The target was a response regulator receiver protein from Anaeromyxobacter, possibly a single domain of the full protein. Its binding site combined a proline-rich stretch near the N-terminus, hydrophobic side chains on a strand, and the end of a helix with the loop that follows it. The binder was a nanobody. All structures and outcomes described here were computed rather than measured, and real binding may differ.

Target sequence: MQTAPPPPSVLLLAHPTPASEDLFADLARREDLCLLRVATAAAANRTIDEMPVALVVTCPEVPVAAVESVLSHLERARPGTPVLAVRPRQPPEPAGWGERGVAVLRLPLLAGVLSRSIDVVLGMKRLG

Starting nanobody: QVQLQESGGGLVQPGGSLRLSCAASGFTFSKSYMSWVRQAPGEGREWVSSISGRGSYKFYAKSVKGRFTIARDNVKNTLYLLMDSLKSDDTAVYYCAKHSIGVTRDYDSWGQGTQVTVSS

Folding the sequences together gives this model.
């Protein structure tokens, strides 16, 4: 029988803004994830080097340059690691993020959309 | 060739404490994500706790949080599990496990296990 794995580690790149606190609150209720929070791309990249991260989520206030730094690092250190970028409606992200494994979620998000998107990306099934 | 050897198990009364050790060799221990996993009689293996390579991040299953502490000594290449407030439900064989690089949820190496028995 195959061993049950540890809960997947989700790395949240976020500044402490009202919007990011709402997103964090939704994720923090989940007991089936190992949630980590960092405030900078540099801290995110150090965490990626130290442990296996199953998914990176970026909050809307995170600038494109910071997301790009994490994407470039993941491509070298952990190829195939997905990214969910929660983004404002404008401005658009650079072309090519989809090919690089980035799924984009546009604000405003309906309740539960972030959690369901995480389930889809990680291939998780939830009861209830 | 990765080698993991657990020790420190034994018979203990409810409410008691134990410290498990896992001696590691054959890989760069200080850069490896490590876990404790347990298997009760007649059950599948259950994840207990994990620790990042430098020890900066520690995670616990709900059933053990607040009672168990994971730690590592990167000089001695040893992983630890300090178990407090033990309950009969904690009775199991405890395994030290190493994770695959580049795969966040798979184990690539296991120890032989150490038995923990909690009974009055």
């Amino acid at each position: 029988m195959q061993t049950a794995p540890p809960p997947p580690s989700v790395l949240l790149l976020a500044h402490p803004t009202p919007a990011s606190e709402d997103l964090f609150a939704d994720l923090a209720r989940r007991e089936d994830l190992c949630l980590l929070r960092v405030a900078t791309a540099a801290a995110a990249n150090r965490t990626i080097d130290e442990m296996p991260v199953a998914l990176v989520v970026t909050c809307p206030e995170v600038p494109v340059a910071a997301v790009e730094s994490v994407l470039s690092h993941l491509e070298r250190a952990r190829p195939g690691t997905p990214v969910l970028a929660v983004r404002p409606r404008q401005p658009p992200e650079p072309a090519g993020w989809g090919e690089r494994g980035v799924a984009v979620l546009r604000l405003p998000l309906l309740a539960g959309v972030l959690s369901r998107s995480i389930d889809v990306v990680l291939g998780m099934k939830r009861l209830g | 060739q990765v080698q993991l050897q657990e020790s420190g198990g034994g018979l203990v009364q409810p409410g008691g404490s134990l410290r498990l050790s896992c001696a590691a060799s054959g890989f760069t221990f200080s850069k490896s994500y490590m876990s404790w996993v347990r298997q009760a009689p007649g059950e599948g293996r259950e994840w207990v706790s994990s620790i990042s390579g430098r020890g900066s991040y520690k995670f616990y299953a709900k059933s053990v949080k607040g009672r168990f502490t994971i730690a590592r000594d990167n000089v001695k290449n040893t992983l630890y599990l300090l178990m407090d407030s033990l309950k009969s439900d904690d009775t199991a064989v405890y395994y030290c496990a190493k994770h695959s690089i580049g795969v966040t949820r798979d184990y690539d190496s296991w120890g032989q296990g150490t038995q923990v028995t909690v009974s009055s």

In the starting model, the nanobody's CDR2 lay against target residues C34, L36, T47, E50 and M51, while CDR1 met M51 and P52. CDR3 reached the target's N-terminal prolines and its loop from P52 to A54. From the framework, W47 rested on target P6 and P7, and K62 formed a salt bridge with target E31. Every substitution was made in the nanobody, and each trial was compared with the baseline, meaning the best design up to that point.

The first trial made T104V in CDR3, where threonine had touched target P52, V53 and A54. Computed binding was essentially unaltered, and the starting design remained the baseline. Valine, similar in shape but without a hydroxyl, kept only the P52 contact, suggesting that the others contributed little.

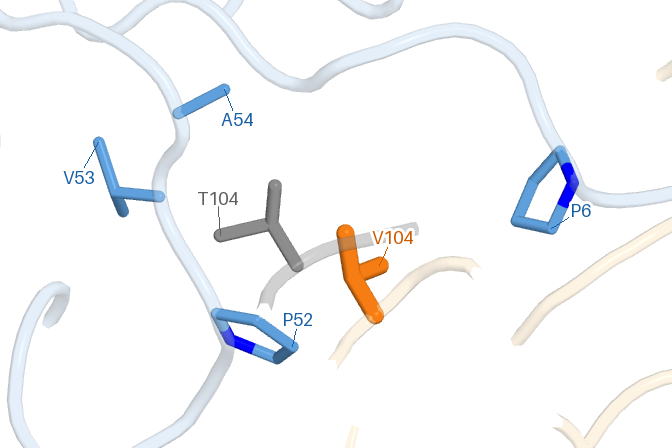
T104V beside target P6, P52, V53 and A54, with the old side chain in gray, the new one in orange and target residues in blue. Dashes in these pictures mark polar contacts in a single prediction; a bond that most other predictions lack is treated as absent in the text.

The next trial paired T104N with S56T in CDR2, where serine had hydrogen-bonded to target E50. With both substitutions, the modelled complex seemed about as tightly bound, and neither was kept. Threonine preserved the bonds to E50, as its hydroxyl would allow. Asparagine made no lasting contact, again implying that position 104 carried little load.

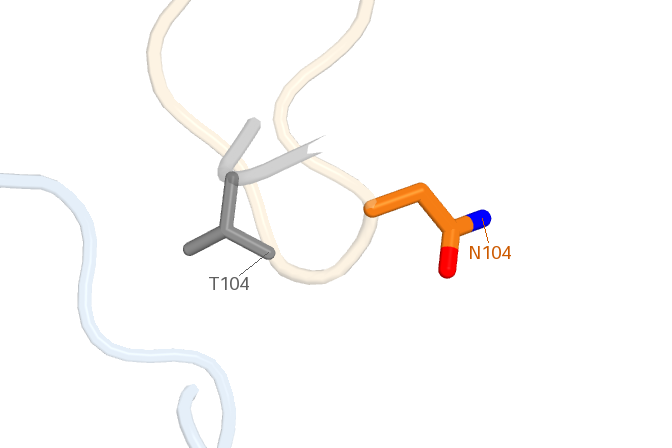
T104N, with the old binder laid onto the new pose and no target residue near enough to draw.

F59Y added a hydroxyl to a CDR2 ring that had sat against target C34, L36 and M51. The variant was predicted to perform worse than the baseline and was dropped. It could not be placed reliably on the target, so its contacts were unknown, but a polar group may have been costly to bury in this hydrophobic patch.

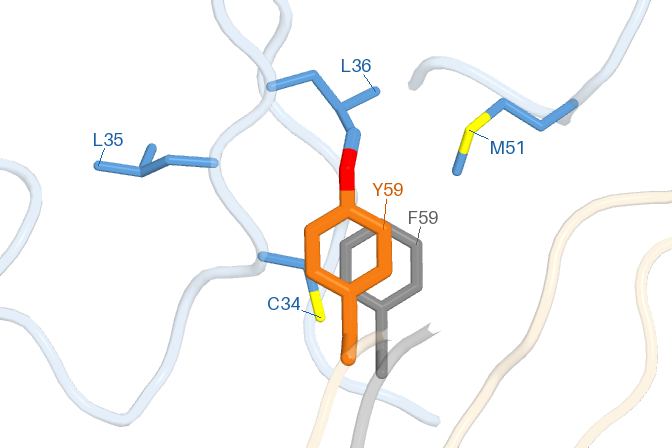
F59Y with target C34, L35, L36 and M51.

H99L replaced a CDR3 histidine that had leaned on target P6. Once it was in the sequence, predicted affinity was much higher, and the variant became the baseline. Leucine kept P6 and also reached target P52, which the nanobody's T104 released. A nonpolar side chain probably suited the space between these proline rings better than a polar imidazole.

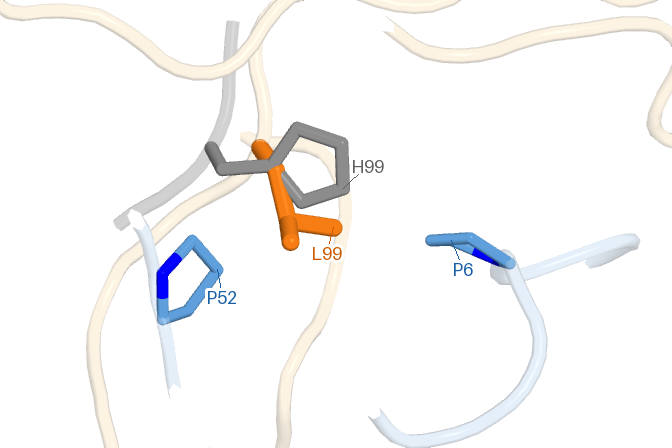
H99L with target P6 and P52.

Y33W in CDR1 was then combined with S56T. The tyrosine had contacted target P6, M51 and P52, and the serine had bonded to target E50. This variant was predicted to bind far less tightly and was discarded. Tryptophan retained only M51, threonine had no stable contact, and the nanobody's R54 and Y57 lost part of their hold on the helix end. Since S56T had been tolerated earlier, the bulky indole was the likelier cause, though it was not tested alone.

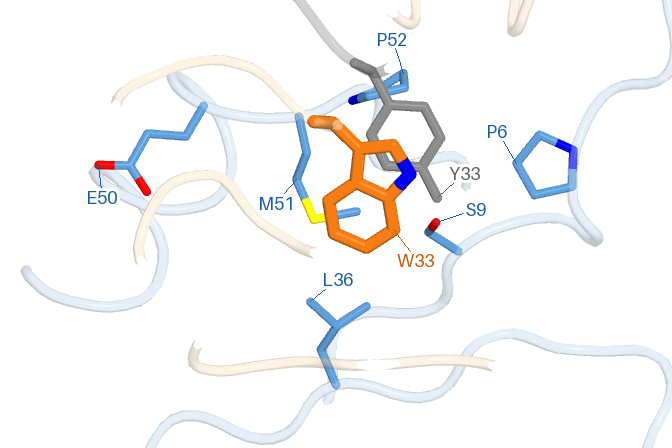
Y33W among target P6, S9, L36, E50, M51 and P52.

I101P changed a CDR3 isoleucine that had only grazed target R78. In the prediction it looked like a better binder, and it joined H99L in the baseline. Proline had no persistent target contact, so contacts did not explain the gain. Its ring restricts the backbone and may have steadied the loop in a useful shape.

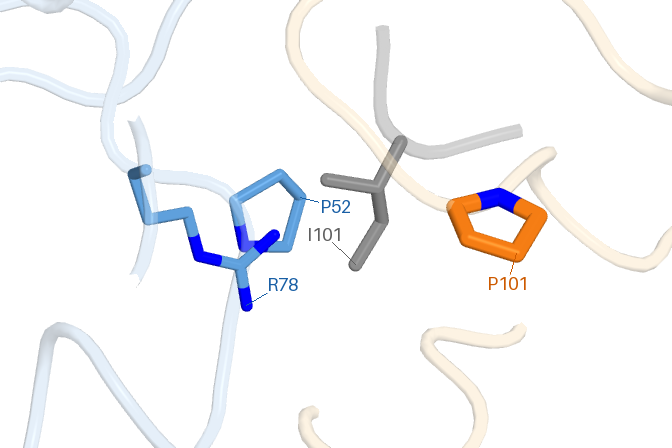
I101P with target P52 and R78.

R54S in CDR2 came together with V103S in CDR3. Arginine had lain against target E50, forming a salt bridge and a backbone hydrogen bond, while valine had brushed target P79. Tighter binding was computed for the pair, and both were carried forward. S54 hydrogen-bonded to E50, S103 lightly touched target P52 and R78, and the nanobody's T104 settled onto target P52 and A54. Some other contacts disappeared, including a backbone bond from the nanobody's G55 to E50. The smaller side chains may have let the loops seat differently, but neither substitution could be credited alone.

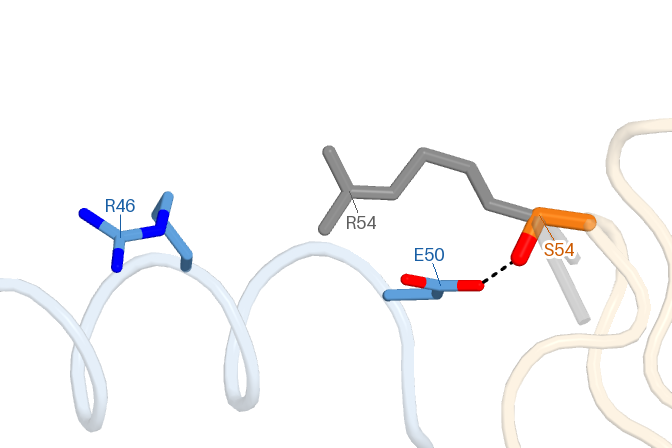
R54S with target R46 and E50.

S54G then removed the serine side chain that had bonded to target E50. With glycine, the modelled complex seemed just as tightly bound, so serine stayed. Position 54 lost its contact, while the nanobody's Y57 gained a hydrogen bond to E50. The glutamate apparently could take its partners from different parts of CDR2.

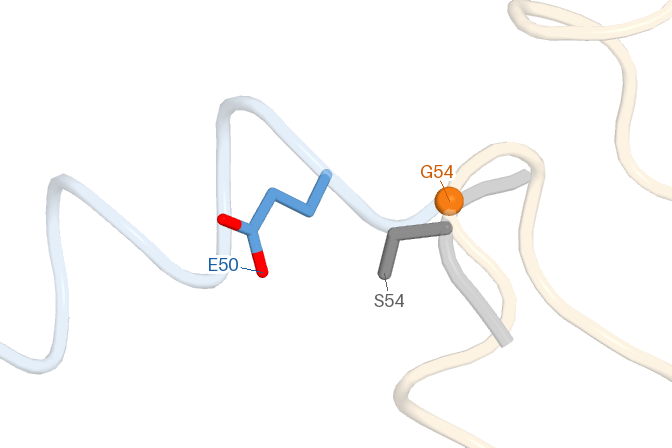
S54G with target E50.

Y107T shortened a CDR3 residue that had lain on target P5 and P6 and hydrogen-bonded to the backbone of target A4. The variant was expected to perform far worse than the baseline and was set aside. Threonine only skimmed target T3, P5 and P6, and the backbone bond was gone. Aromatic rings stack well on prolines, and threonine probably lacked both the surface and the reach to take over.

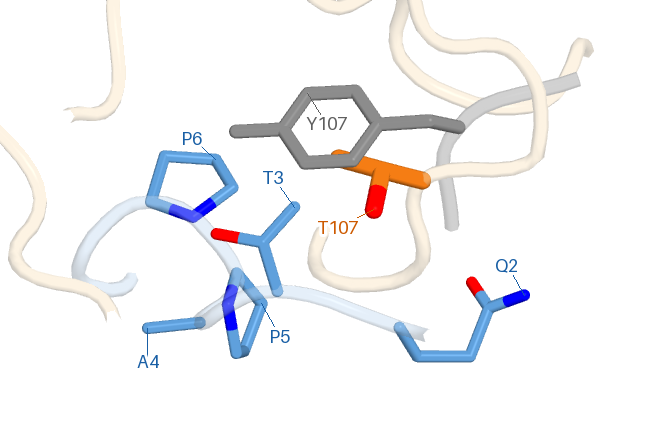
Y107T with target Q2, T3, A4, P5 and P6.

T104V was tried again on the current baseline, where threonine touched target P52 and A54. With valine in place, predicted affinity was about the same, and threonine was retained. Valine held the same contacts, and the nanobody's R105 gained a bond to the backbone of target P6 and contact with P8. Extra contacts in a model thus did not necessarily mean a better design.

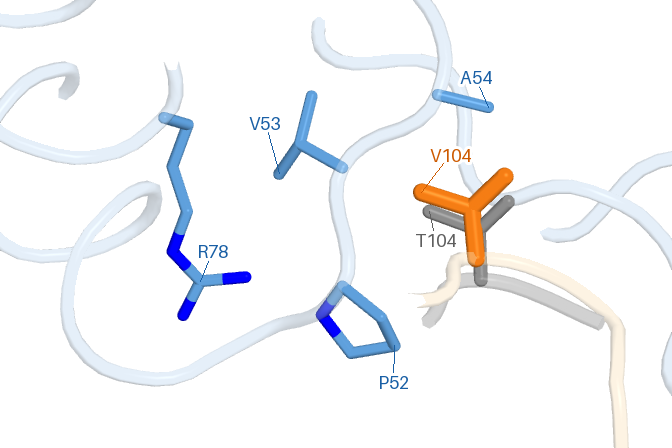
T104V with target P52, V53, A54 and R78.

D106F and D108L exchanged two CDR3 aspartates, neither in regular contact with the target, for hydrophobic residues. The variant was predicted to bind much less tightly and was not kept. Its position on the target was too uncertain to read contacts from. Replacing charged groups with greasy ones may have disturbed the loop's shape, though either substitution could have been responsible.

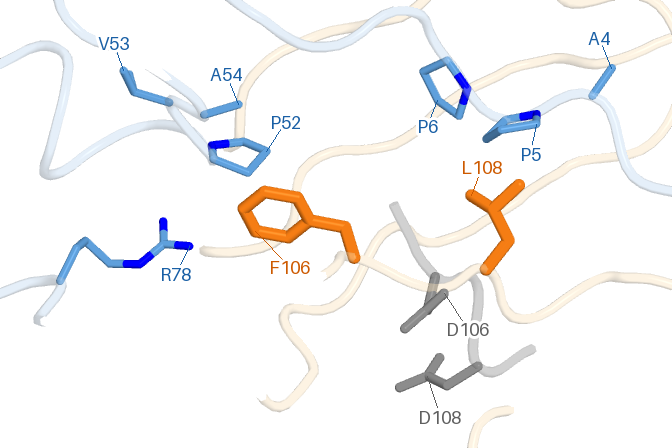
D106F and D108L with target A4 to P6, P52 to A54, and R78.

Y57H altered a CDR2 tyrosine that had rested on target L36, E50 and M51 and hydrogen-bonded to target T47. As modelled, it looked like neither a better nor a worse binder, and the baseline stood. Histidine kept L36 and M51, while the nanobody's S56 replaced S54 in bonding to E50. A smaller ring apparently sufficed, and the bond to T47 seemed dispensable.

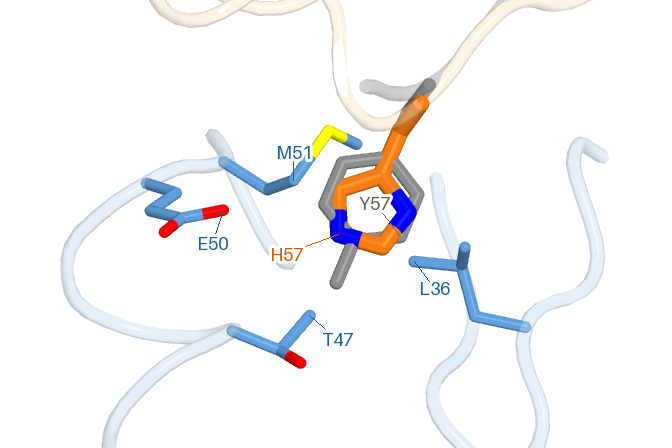
Y57H with target L36, T47, E50 and M51.

D106N removed the charge from a CDR3 aspartate that had no settled target contact. Computed binding was effectively unchanged, and aspartate stayed. Asparagine did not engage the target either, suggesting that the negative charge itself was not needed here.

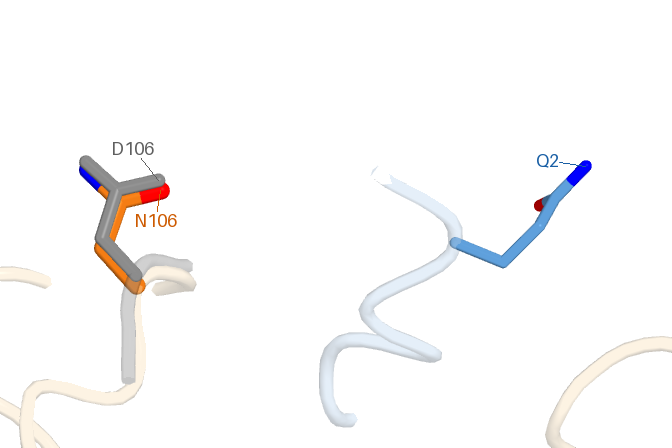
D106N with target Q2.

S35R in CDR1 was paired with Y107N. Serine had only just reached target P6, whereas tyrosine had held target A4, P5 and P6. With these substitutions, the predicted complex seemed far more loosely bound, and both were rejected. No dependable arrangement emerged. Loss of the tyrosine ring would fit the Y107T result, but a long, charged arginine beside P6 might also have interfered.

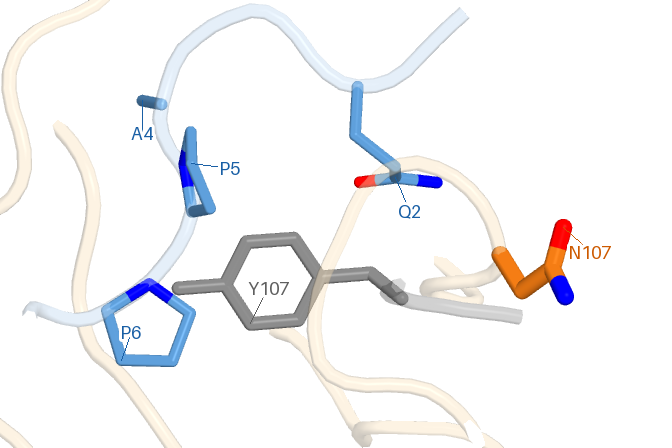
Y107N, with the variant laid onto the earlier design's pose beside target Q2, A4, P5 and P6.

S103L and D106S were made together in CDR3. Serine had lightly touched target P52 and R78, and aspartate had no consistent partner on the target. The variant was predicted to perform worse, leaving the baseline in place. Leucine met target G80, S106 stayed unengaged, and the nanobody's T104 lost target P52 and A54. The larger residue at 103 may have shifted the loop, although an effect of D106S could not be excluded.

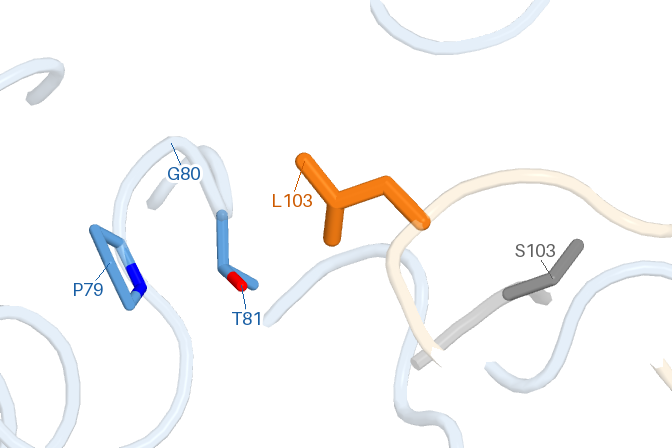
S103L with target P79, G80 and T81.

S52I enlarged a CDR2 serine that had nestled against target E50. Once isoleucine was present, expected affinity was much lower, so serine was kept. Isoleucine touched target E50 and M51, but the nanobody's Y57 lost both. The branched side chain probably crowded its neighbour away from the helix end.

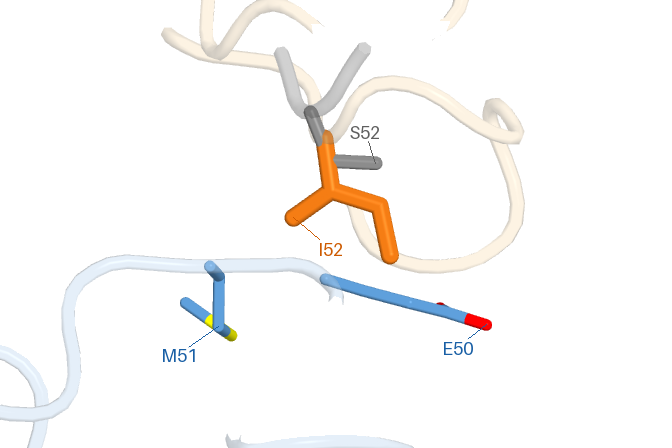
S52I with target E50 and M51.

Y33L replaced the CDR1 ring that had spanned target P6, M51 and P52. This variant was predicted to bind less tightly than the baseline and was not adopted. Leucine kept M51 and P52 but missed P6, which tryptophan had also lost. Tyrosine's particular shape therefore seemed to matter more than hydrophobicity alone.

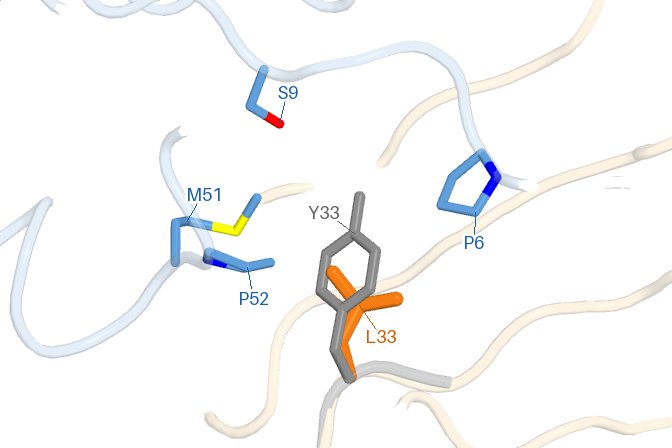
Y33L with target P6, S9, M51 and P52.

The best design overall carried R54S, H99L, I101P and V103S. It was predicted to bind far better than the starting nanobody, and its interface was modelled with confidence.

Final nanobody: QVQLQESGGGLVQPGGSLRLSCAASGFTFSKSYMSWVRQAPGEGREWVSSISGSGSYKFYAKSVKGRFTIARDNVKNTLYLLMDSLKSDDTAVYYCAKLSPGSTRDYDSWGQGTQVTVSS

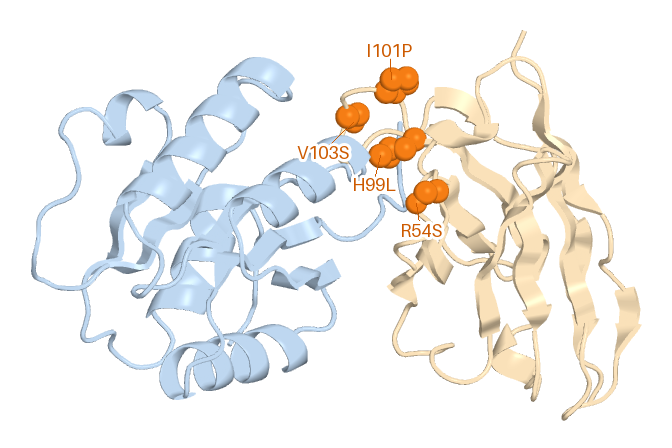
The whole final complex, with the target in pale blue, the binder in pale orange and the side chains that differ from the start as orange spheres.

The predictions favored a binder that covered this target's prolines and hydrophobic patch with closely fitting side chains. That meant leucine at 99 between target P6 and P52, tyrosine at 33 across P6, M51 and P52, tyrosine at 107 along A4 to P6, and phenylalanine at 59 on C34, L36 and M51. Framework W47 and K62 also contacted the target but were never varied. Around target E50, the models favored a small residue at binder position 52, and accepted serine or glycine at 54 and tyrosine or histidine at 57. In CDR3 they favored proline at 101 and, in combination with S54, serine at 103, while position 104 was tolerant. The changes to avoid were a hydroxyl on the ring at 59, bulk at 52, and loss of the tyrosine at 33 or 107. On the less certain evidence of paired substitutions, the predictions also disfavored arginine at 35 and large hydrophobic residues at 103, 106 and 108.